Improving an antibody Fv against a sigma-70 region 2 protein

The target is an RNA polymerase sigma-70 region 2 domain-containing protein from Chloroflexota.

Target sequence: MDEMVQSDTLLLQQLRARHPLALEALYDRYAQTTYNLIWRMVDDPDLASELLVETFWQAWNDAPWLSEHGPSCGSWIYQLARQKSLQMIQEKSFFTEQVN

Starting Fv, numbered sequentially along each chain: VH: DVQLQESGPSLVKPSQTLSLTCSVTGDSVGNDIWSWIRKFPGNRLEYMGFVFNPGMLFYNPSLKSRISITRDTSKNQYYLDLNSVTTEDTATYYCANDGLDYWGQGTLVTVSA VL: DIVLTQSPATLSVTPGNSVSLSCRASQSVRPYLHWYQQKSHESPRLLIKYISQSVSGIPSRFSGSGSGTDFTLSINSVETEDFGMYFCQQSNPPNLTFGGGTKLEIK

Backbone model:
Amino acid sequence: MDEMVQSDTLLLQQLRARHPLALEALYDRYAQTTYNLIWRMVDDPDLASELLVETFWQAWNDAPWLSEHGPSCGSWIYQLARQKSLQMIQEKSFFTEQVN
Amino acid sequence: DVQLQESGPSLVKPSQTLSLTCSVTGDSVGNDIWSWIRKFPGNRLEYMGFVFNPGMLFYNPSLKSRISITRDTSKNQYYLDLNSVTTEDTATYYCANDGLDYWGQGTLVTVSA
Amino acid sequence: DIVLTQSPATLSVTPGNSVSLSCRASQSVRPYLHWYQQKSHESPRLLIKYISQSVSGIPSRFSGSGSGTDFTLSINSVETEDFGMYFCQQSNPPNLTFGGGTKLEIK
């Protein structure tokens, strides 16, 4: 049903209050787009799936600390996903540099 | 009050699947993130993973090929399956909520021939 | 993986004295560092969350501090019911790991 389709403002408020169903709504709304971002960055579907879960787990942990004047839900999730993907790419580059 | 209770066999043979159930009262399994943790002889704790829904679950990489965590909201239960056990899987197994502030009593599972 | 190293492994104390338990992380875990107590034949009990935040129902003699990679659980005026194992735990994705524990025992 469409009760999970609500404004991002209300969704963030519920996430800051640690309502678990808000996490489900956030995932349902942003998971596909976030996976596509990660996949384009890491070019590994298994790794992209792992980073996707890490991204939403991180969002769940971080939500109580969000400023009311911070980024929108989409921008925030995108930022977390990009950060985790870049960290992974950097770790792979460091490992490759050590091998050469 | 949220209460969690582990149930399942206390003895499992090597190469078999260890299957445990966590029964939750005082909250809905569908409304939280639920974890499995184990404590080895010698007091080492290991986080095994969590389930929220089929799209959001996590398995400790050391267990990834052997572990499955699932839930059944109609029974208000969630489950641990650990395949291909060895004697090194002998431990006390705990279920717990998100944040790890409510724990079950723990169940000792011995893996022995 | 983030490794949490607790020291000492065993700490002997006379009731009434104060103690500090150390947890050192291999990399920054802020603010996701938590402390648990586990008495013999009991489940772990959360004592301190997010480095220094109190938990409802936990005596005020328990407090936490630290930053960066060095964290401390303090027990002011240890009581006989405080003897047991103490674990630190961090919850940064994708790692949720526990320290090896400190056993608090009567001197």

All structures and binding outcomes here are computed predictions, and none comes from a laboratory measurement.

The first mutant carries heavy-chain M56→F. Its predicted affinity stands about level with that of the template, meaning the best design so far, here the starting Fv. In CDR-H2, methionine lies against target L23, Y27 and F56. Phenylalanine keeps these partners and adds target V53. This hydrophobic patch seems to accept either side chain, and the template keeps methionine.

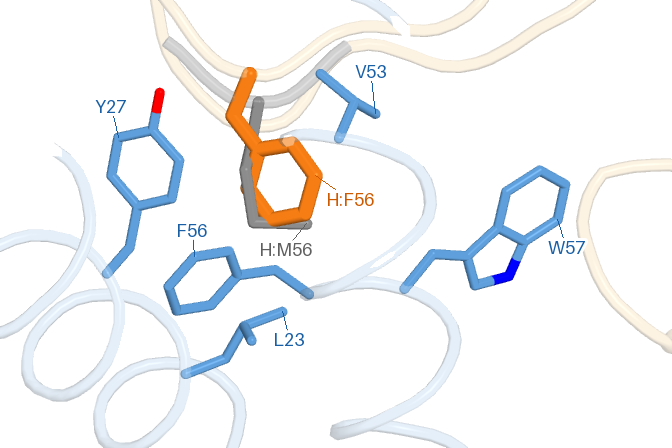
Heavy-chain M56→F, with the old side chain gray, the new one orange, and target L23, Y27, V53, F56 and W57 blue. Throughout, dashed lines are the polar contacts of just the one model drawn; some don't hold up in repeat predictions, and the text doesn't count them.

Against the template, heavy-chain L57→F + heavy-chain D98→Y + light-chain Y32→N loses on predicted binding. Heavy-chain position 57 only grazes target V53 either way. In CDR-H3, tyrosine trades the aspartate's salt bridge to target R18 and hydrogen bond to W60 for hydrogen bonds to W57 and N61. In CDR-L1, the shorter asparagine still touches target N61 but loses hydrogen bonds to its backbone and to D62. Either polar loss could explain the result, and the mutant is dropped.

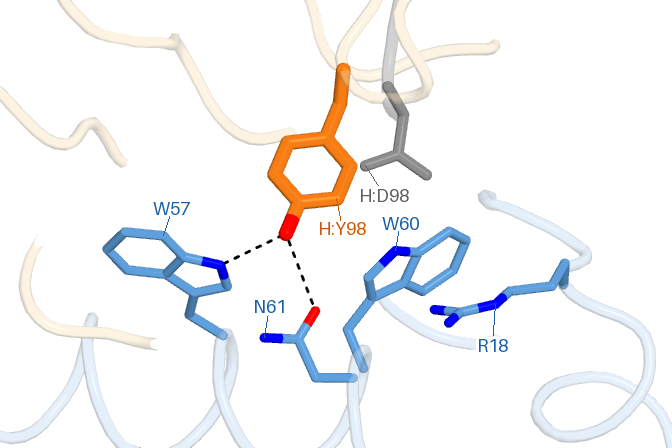
Heavy-chain D98→Y with target R18, W57, W60 and N61.

Next is light-chain P94→I, which is predicted to bind more strongly than the template. Proline in CDR-L3 meets only target E54, whereas isoleucine also reaches V53 and W57, plausibly covering more nonpolar surface. New hydrogen bonds join the light-chain S91 backbone to target W57 and light-chain N92 to target Q58, although heavy-chain F58 and light-chain P93 lose their packing. This mutant becomes the template.

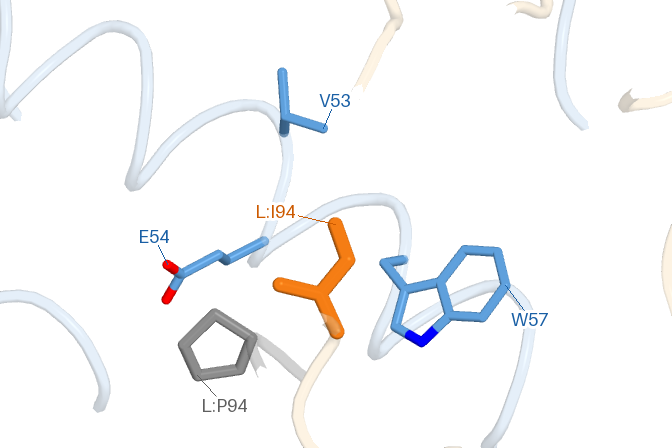
Light-chain P94→I with target V53, E54 and W57.

Predicted affinity after heavy-chain F52→H + G55→F stands far below that of the template. In CDR-H2, F52 covers target P20, L23 and E24, while the smaller, more polar histidine retains only L23. Heavy-chain position 55 exchanges a backbone hydrogen bond to target Y27 for packing against it. Both mutations may contribute, and neither is kept.

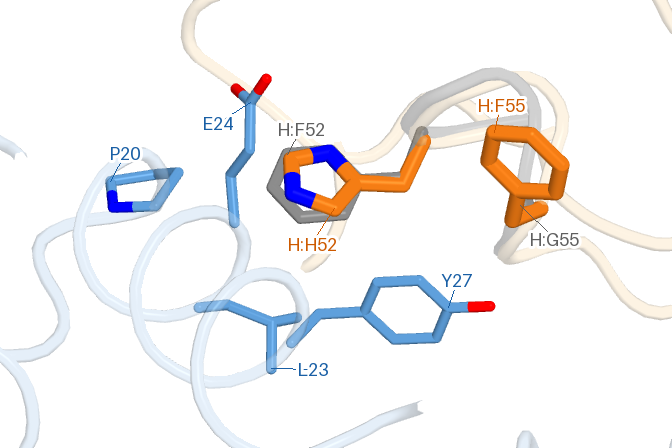
Heavy-chain F52→H + G55→F with target P20, L23, E24 and Y27.

Against the template, heavy-chain F50→W + light-chain Y50→F + light-chain N92→K loses heavily on predicted binding. The original residues touch target W57, touch W65 and hydrogen-bond to Q58, respectively. The mutant cannot be placed reliably on the target, so no new contacts are available to explain the loss. The template stays.

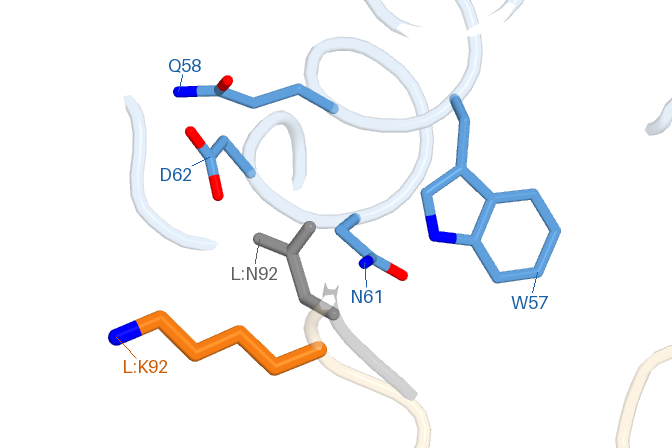
Light-chain N92→K with target W57, Q58, N61 and D62.

Heavy-chain M56→F is now tested alongside light-chain I94, and is expected to bind about as strongly as the template. The ring again adds target V53 to L23, Y27 and F56. An extra contact need not bring a gain, and methionine remains.

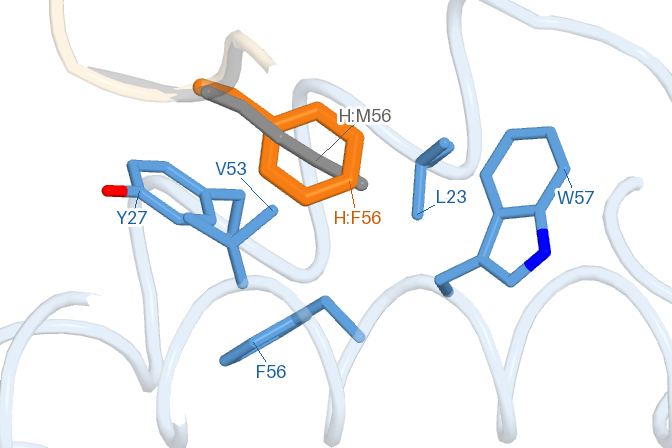
Heavy-chain M56→F with target L23, Y27, V53, F56 and W57.

Computed affinity after light-chain N92→I stands far below that of the template. Isoleucine lacks the amide with which asparagine can hydrogen-bond to target Q58, and no dependable bound structure emerges. This single mutation shows that the CDR-L3 position is sensitive. Since lysine here also belongs to a losing mutant, the preference may be for asparagine rather than any polar residue. Asparagine is retained.

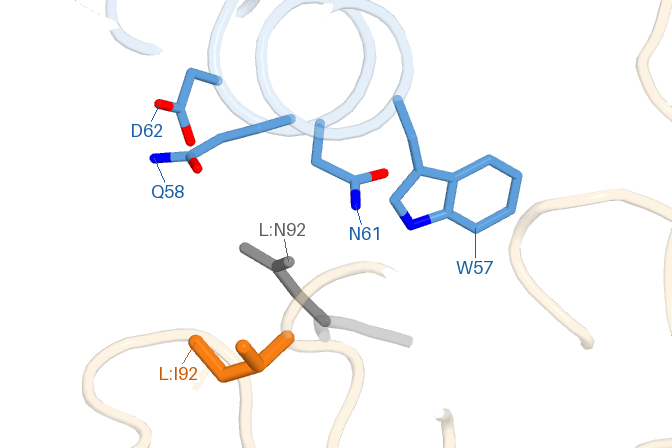
Light-chain N92→I with target W57, Q58, N61 and D62.

Against the template, heavy-chain G30→I + light-chain Y32→E loses by a wide margin in modelled binding. The CDR-H1 glycine only brushes target L21, but the tyrosine rests against target N61 and W65 and hydrogen-bonds to D62 and the N61 backbone. Glutamate would remove the ring and bring negative charge near target D62. Repulsion is only an inference, since the mutant's placement is uncertain and the glycine may matter too. Both mutations are discarded.

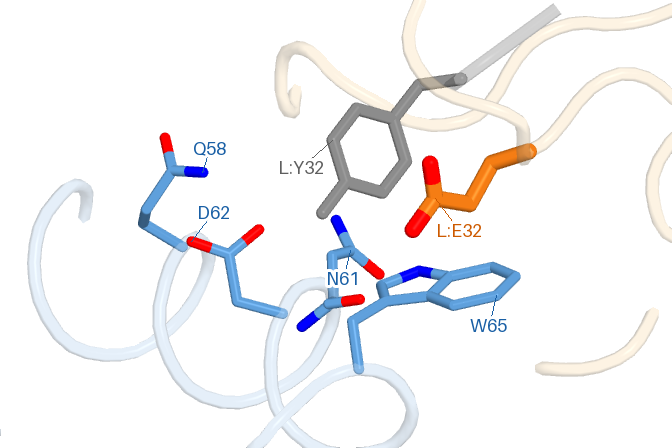
Light-chain Y32→E with target Q58, N61, D62 and W65.

Now consider heavy-chain G55→R + light-chain P31→H. This mutant is predicted to bind more strongly than the template. Arginine gives up the backbone hydrogen bond to target Y27 but lies against that residue and forms a salt bridge with D28. Histidine in CDR-L1 keeps proline's contact with target W65 and adds a hydrogen bond to it. These gains apparently outweigh the lost contacts of light-chain S91 with target W57 and light-chain I94 with target V53. The pair enters the template, with neither mutation credited alone.

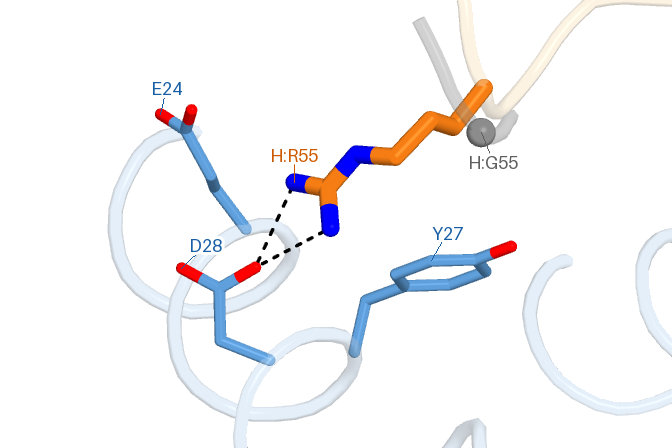
Heavy-chain G55→R with target E24, Y27 and D28.

Predicted affinity after heavy-chain M56→F stands roughly level with that of this new template. Methionine here touches target L23, F56 and W57, and phenylalanine adds Y27 and V53. Meanwhile light-chain Y32 loses contact with target W65, and light-chain N92 its bond to target Q58. The changes may cancel, and the template is unchanged.

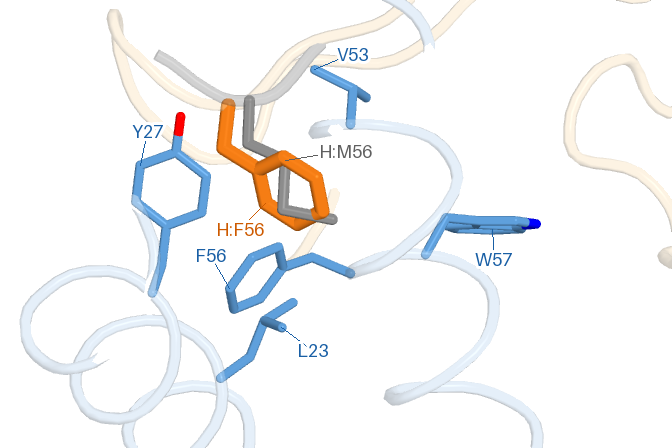
Heavy-chain M56→F with target L23, Y27, V53, F56 and W57.

Against the template, light-chain S91→R + L96→D loses heavily on computed binding. In CDR-L3, arginine leans on target W57 and N61, but serine's backbone hydrogen bond to N61 is gone. Aspartate gives up leucine's contact with target W57 and finds no lasting partner. Charges probably suit the surroundings of this tryptophan poorly, and a new salt bridge from heavy-chain R55 to target E24 does not compensate. The mutant is set aside.

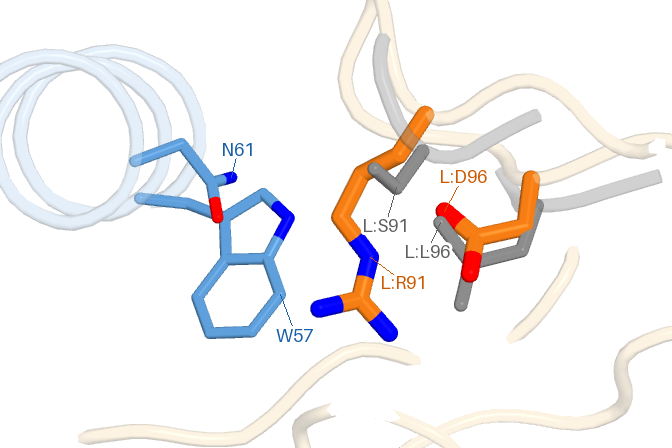
Light-chain S91→R + L96→D with target W57 and N61.

Heavy-chain N31→I + heavy-chain D98→Y + light-chain Y50→V gives a mutant expected to bind far more weakly than the template. Heavy-chain position 31 remains marginal near target P20, and valine in CDR-L2 still meets target W65, though with a smaller side chain. The new CDR-H3 tyrosine touches target W57 but forfeits the salt bridge to R18 and the hydrogen bond to W60. That is the clearest loss, but it is not isolated. Nothing is carried forward.

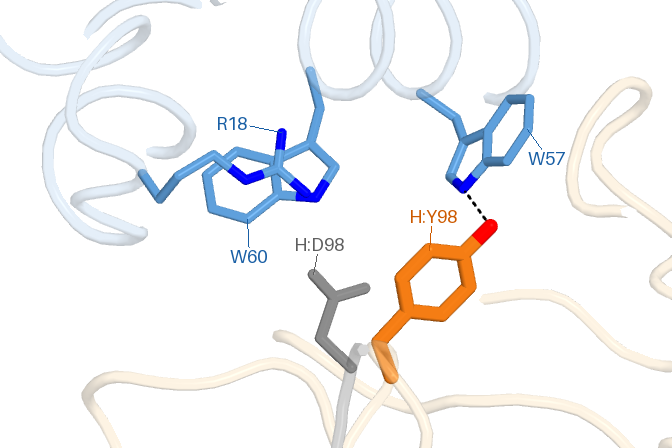
Heavy-chain D98→Y with target R18, W57 and W60.

Modelled affinity after the reversion light-chain I94→P stands below that of the template. Proline keeps target E54 but loses W57. Heavy-chain F58 and light-chain P93 regain their earlier packing, evidently without making up the difference. This supports the value of isoleucine reaching target W57, and isoleucine stays.

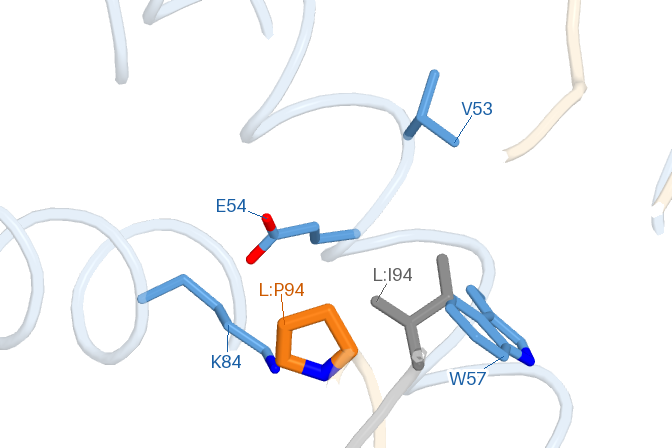
Light-chain I94→P with target V53, E54, W57 and K84.

Against the template, heavy-chain I33→L + heavy-chain M56→F + light-chain P93→Y wins on predicted binding. Leucine in CDR-H1 sits against target W60 as isoleucine does, phenylalanine adds target V53, and light-chain position 93 only skims target W57 either way. Light-chain N92 and L96 lose their contacts with target Q58 and W57, respectively. The contacts do not explain the gain. Because heavy-chain M56→F alone ties, the benefit presumably involves the other mutations or the combination. All three join the template.

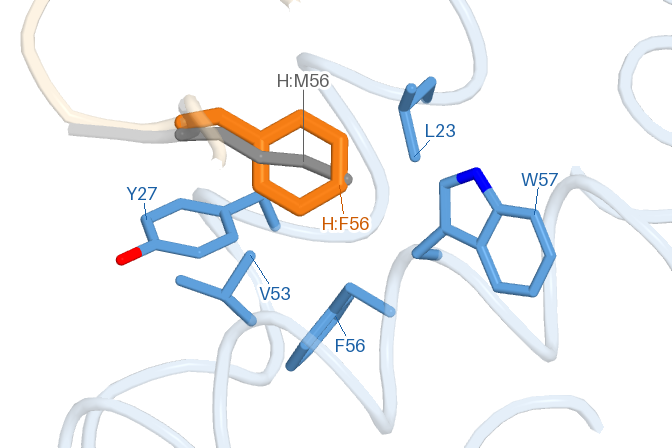
Heavy-chain M56→F with target L23, Y27, V53, F56 and W57.

With heavy-chain R55→K + D98→Y, the Fv is predicted to bind more weakly than the template. Lysine keeps the positive charge but loses the salt bridge to target D28 and scarcely reaches Y27 and V53. Tyrosine contacts target W60 and hydrogen-bonds to N61, again sacrificing the R18 salt bridge. Losing these ion pairs is a plausible cause, and neither mutation is adopted.

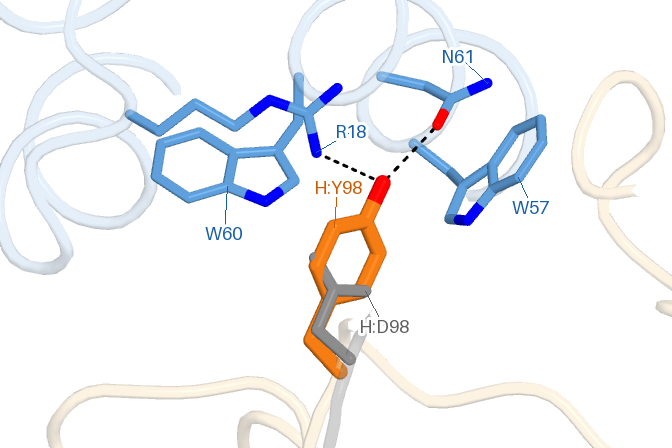
Heavy-chain D98→Y with target R18, W57, W60 and N61.

The best design overall carries heavy-chain I33→L + G55→R + M56→F and light-chain P31→H + P93→Y + P94→I. It is predicted to bind far more strongly than the starting Fv, with a confidently modelled interface.

Final sequence: VH: DVQLQESGPSLVKPSQTLSLTCSVTGDSVGNDLWSWIRKFPGNRLEYMGFVFNPRFLFYNPSLKSRISITRDTSKNQYYLDLNSVTTEDTATYYCANDGLDYWGQGTLVTVSA VL: DIVLTQSPATLSVTPGNSVSLSCRASQSVRHYLHWYQQKSHESPRLLIKYISQSVSGIPSRFSGSGSGTDFTLSINSVETEDFGMYFCQQSNYINLTFGGGTKLEIK

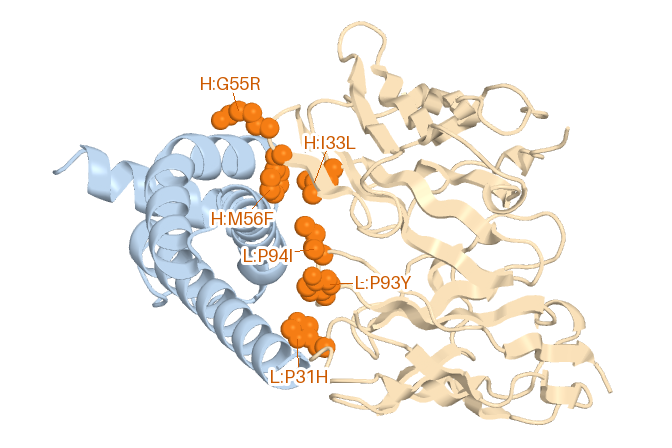
The final complex, with the target pale blue, the Fv pale orange, and side chains that differ from the start as orange spheres.

The predictions favor a binder that covers the target's exposed hydrophobic residues with aromatic or aliphatic side chains. Heavy-chain F50 and light-chain I94 meet target W57, and heavy-chain L33 meets target W60. Heavy-chain F52, with phenylalanine or methionine at heavy-chain 56, covers the patch around target L23. Light-chain H31, Y32 and Y50 set rings against target W65.

Around this core they favor complementary charges: heavy-chain D98, R55 and K64 pair with target R18, D28 and E50, and light-chain R30 with target D62. Light-chain Y32 and the S91 backbone supply hydrogen bonds around target N61. Light-chain N92 is worth keeping, even though its bond to target Q58 is absent from the final model.

The predictions disfavor isoleucine at light-chain 92 and proline at light-chain 94, each tested alone. From combined mutations, and so less certainly, they also disfavor tyrosine at heavy-chain 98, histidine at heavy-chain 52, phenylalanine or lysine at heavy-chain 55, small polar replacements for light-chain Y32, and charges at light-chain 91 and 96.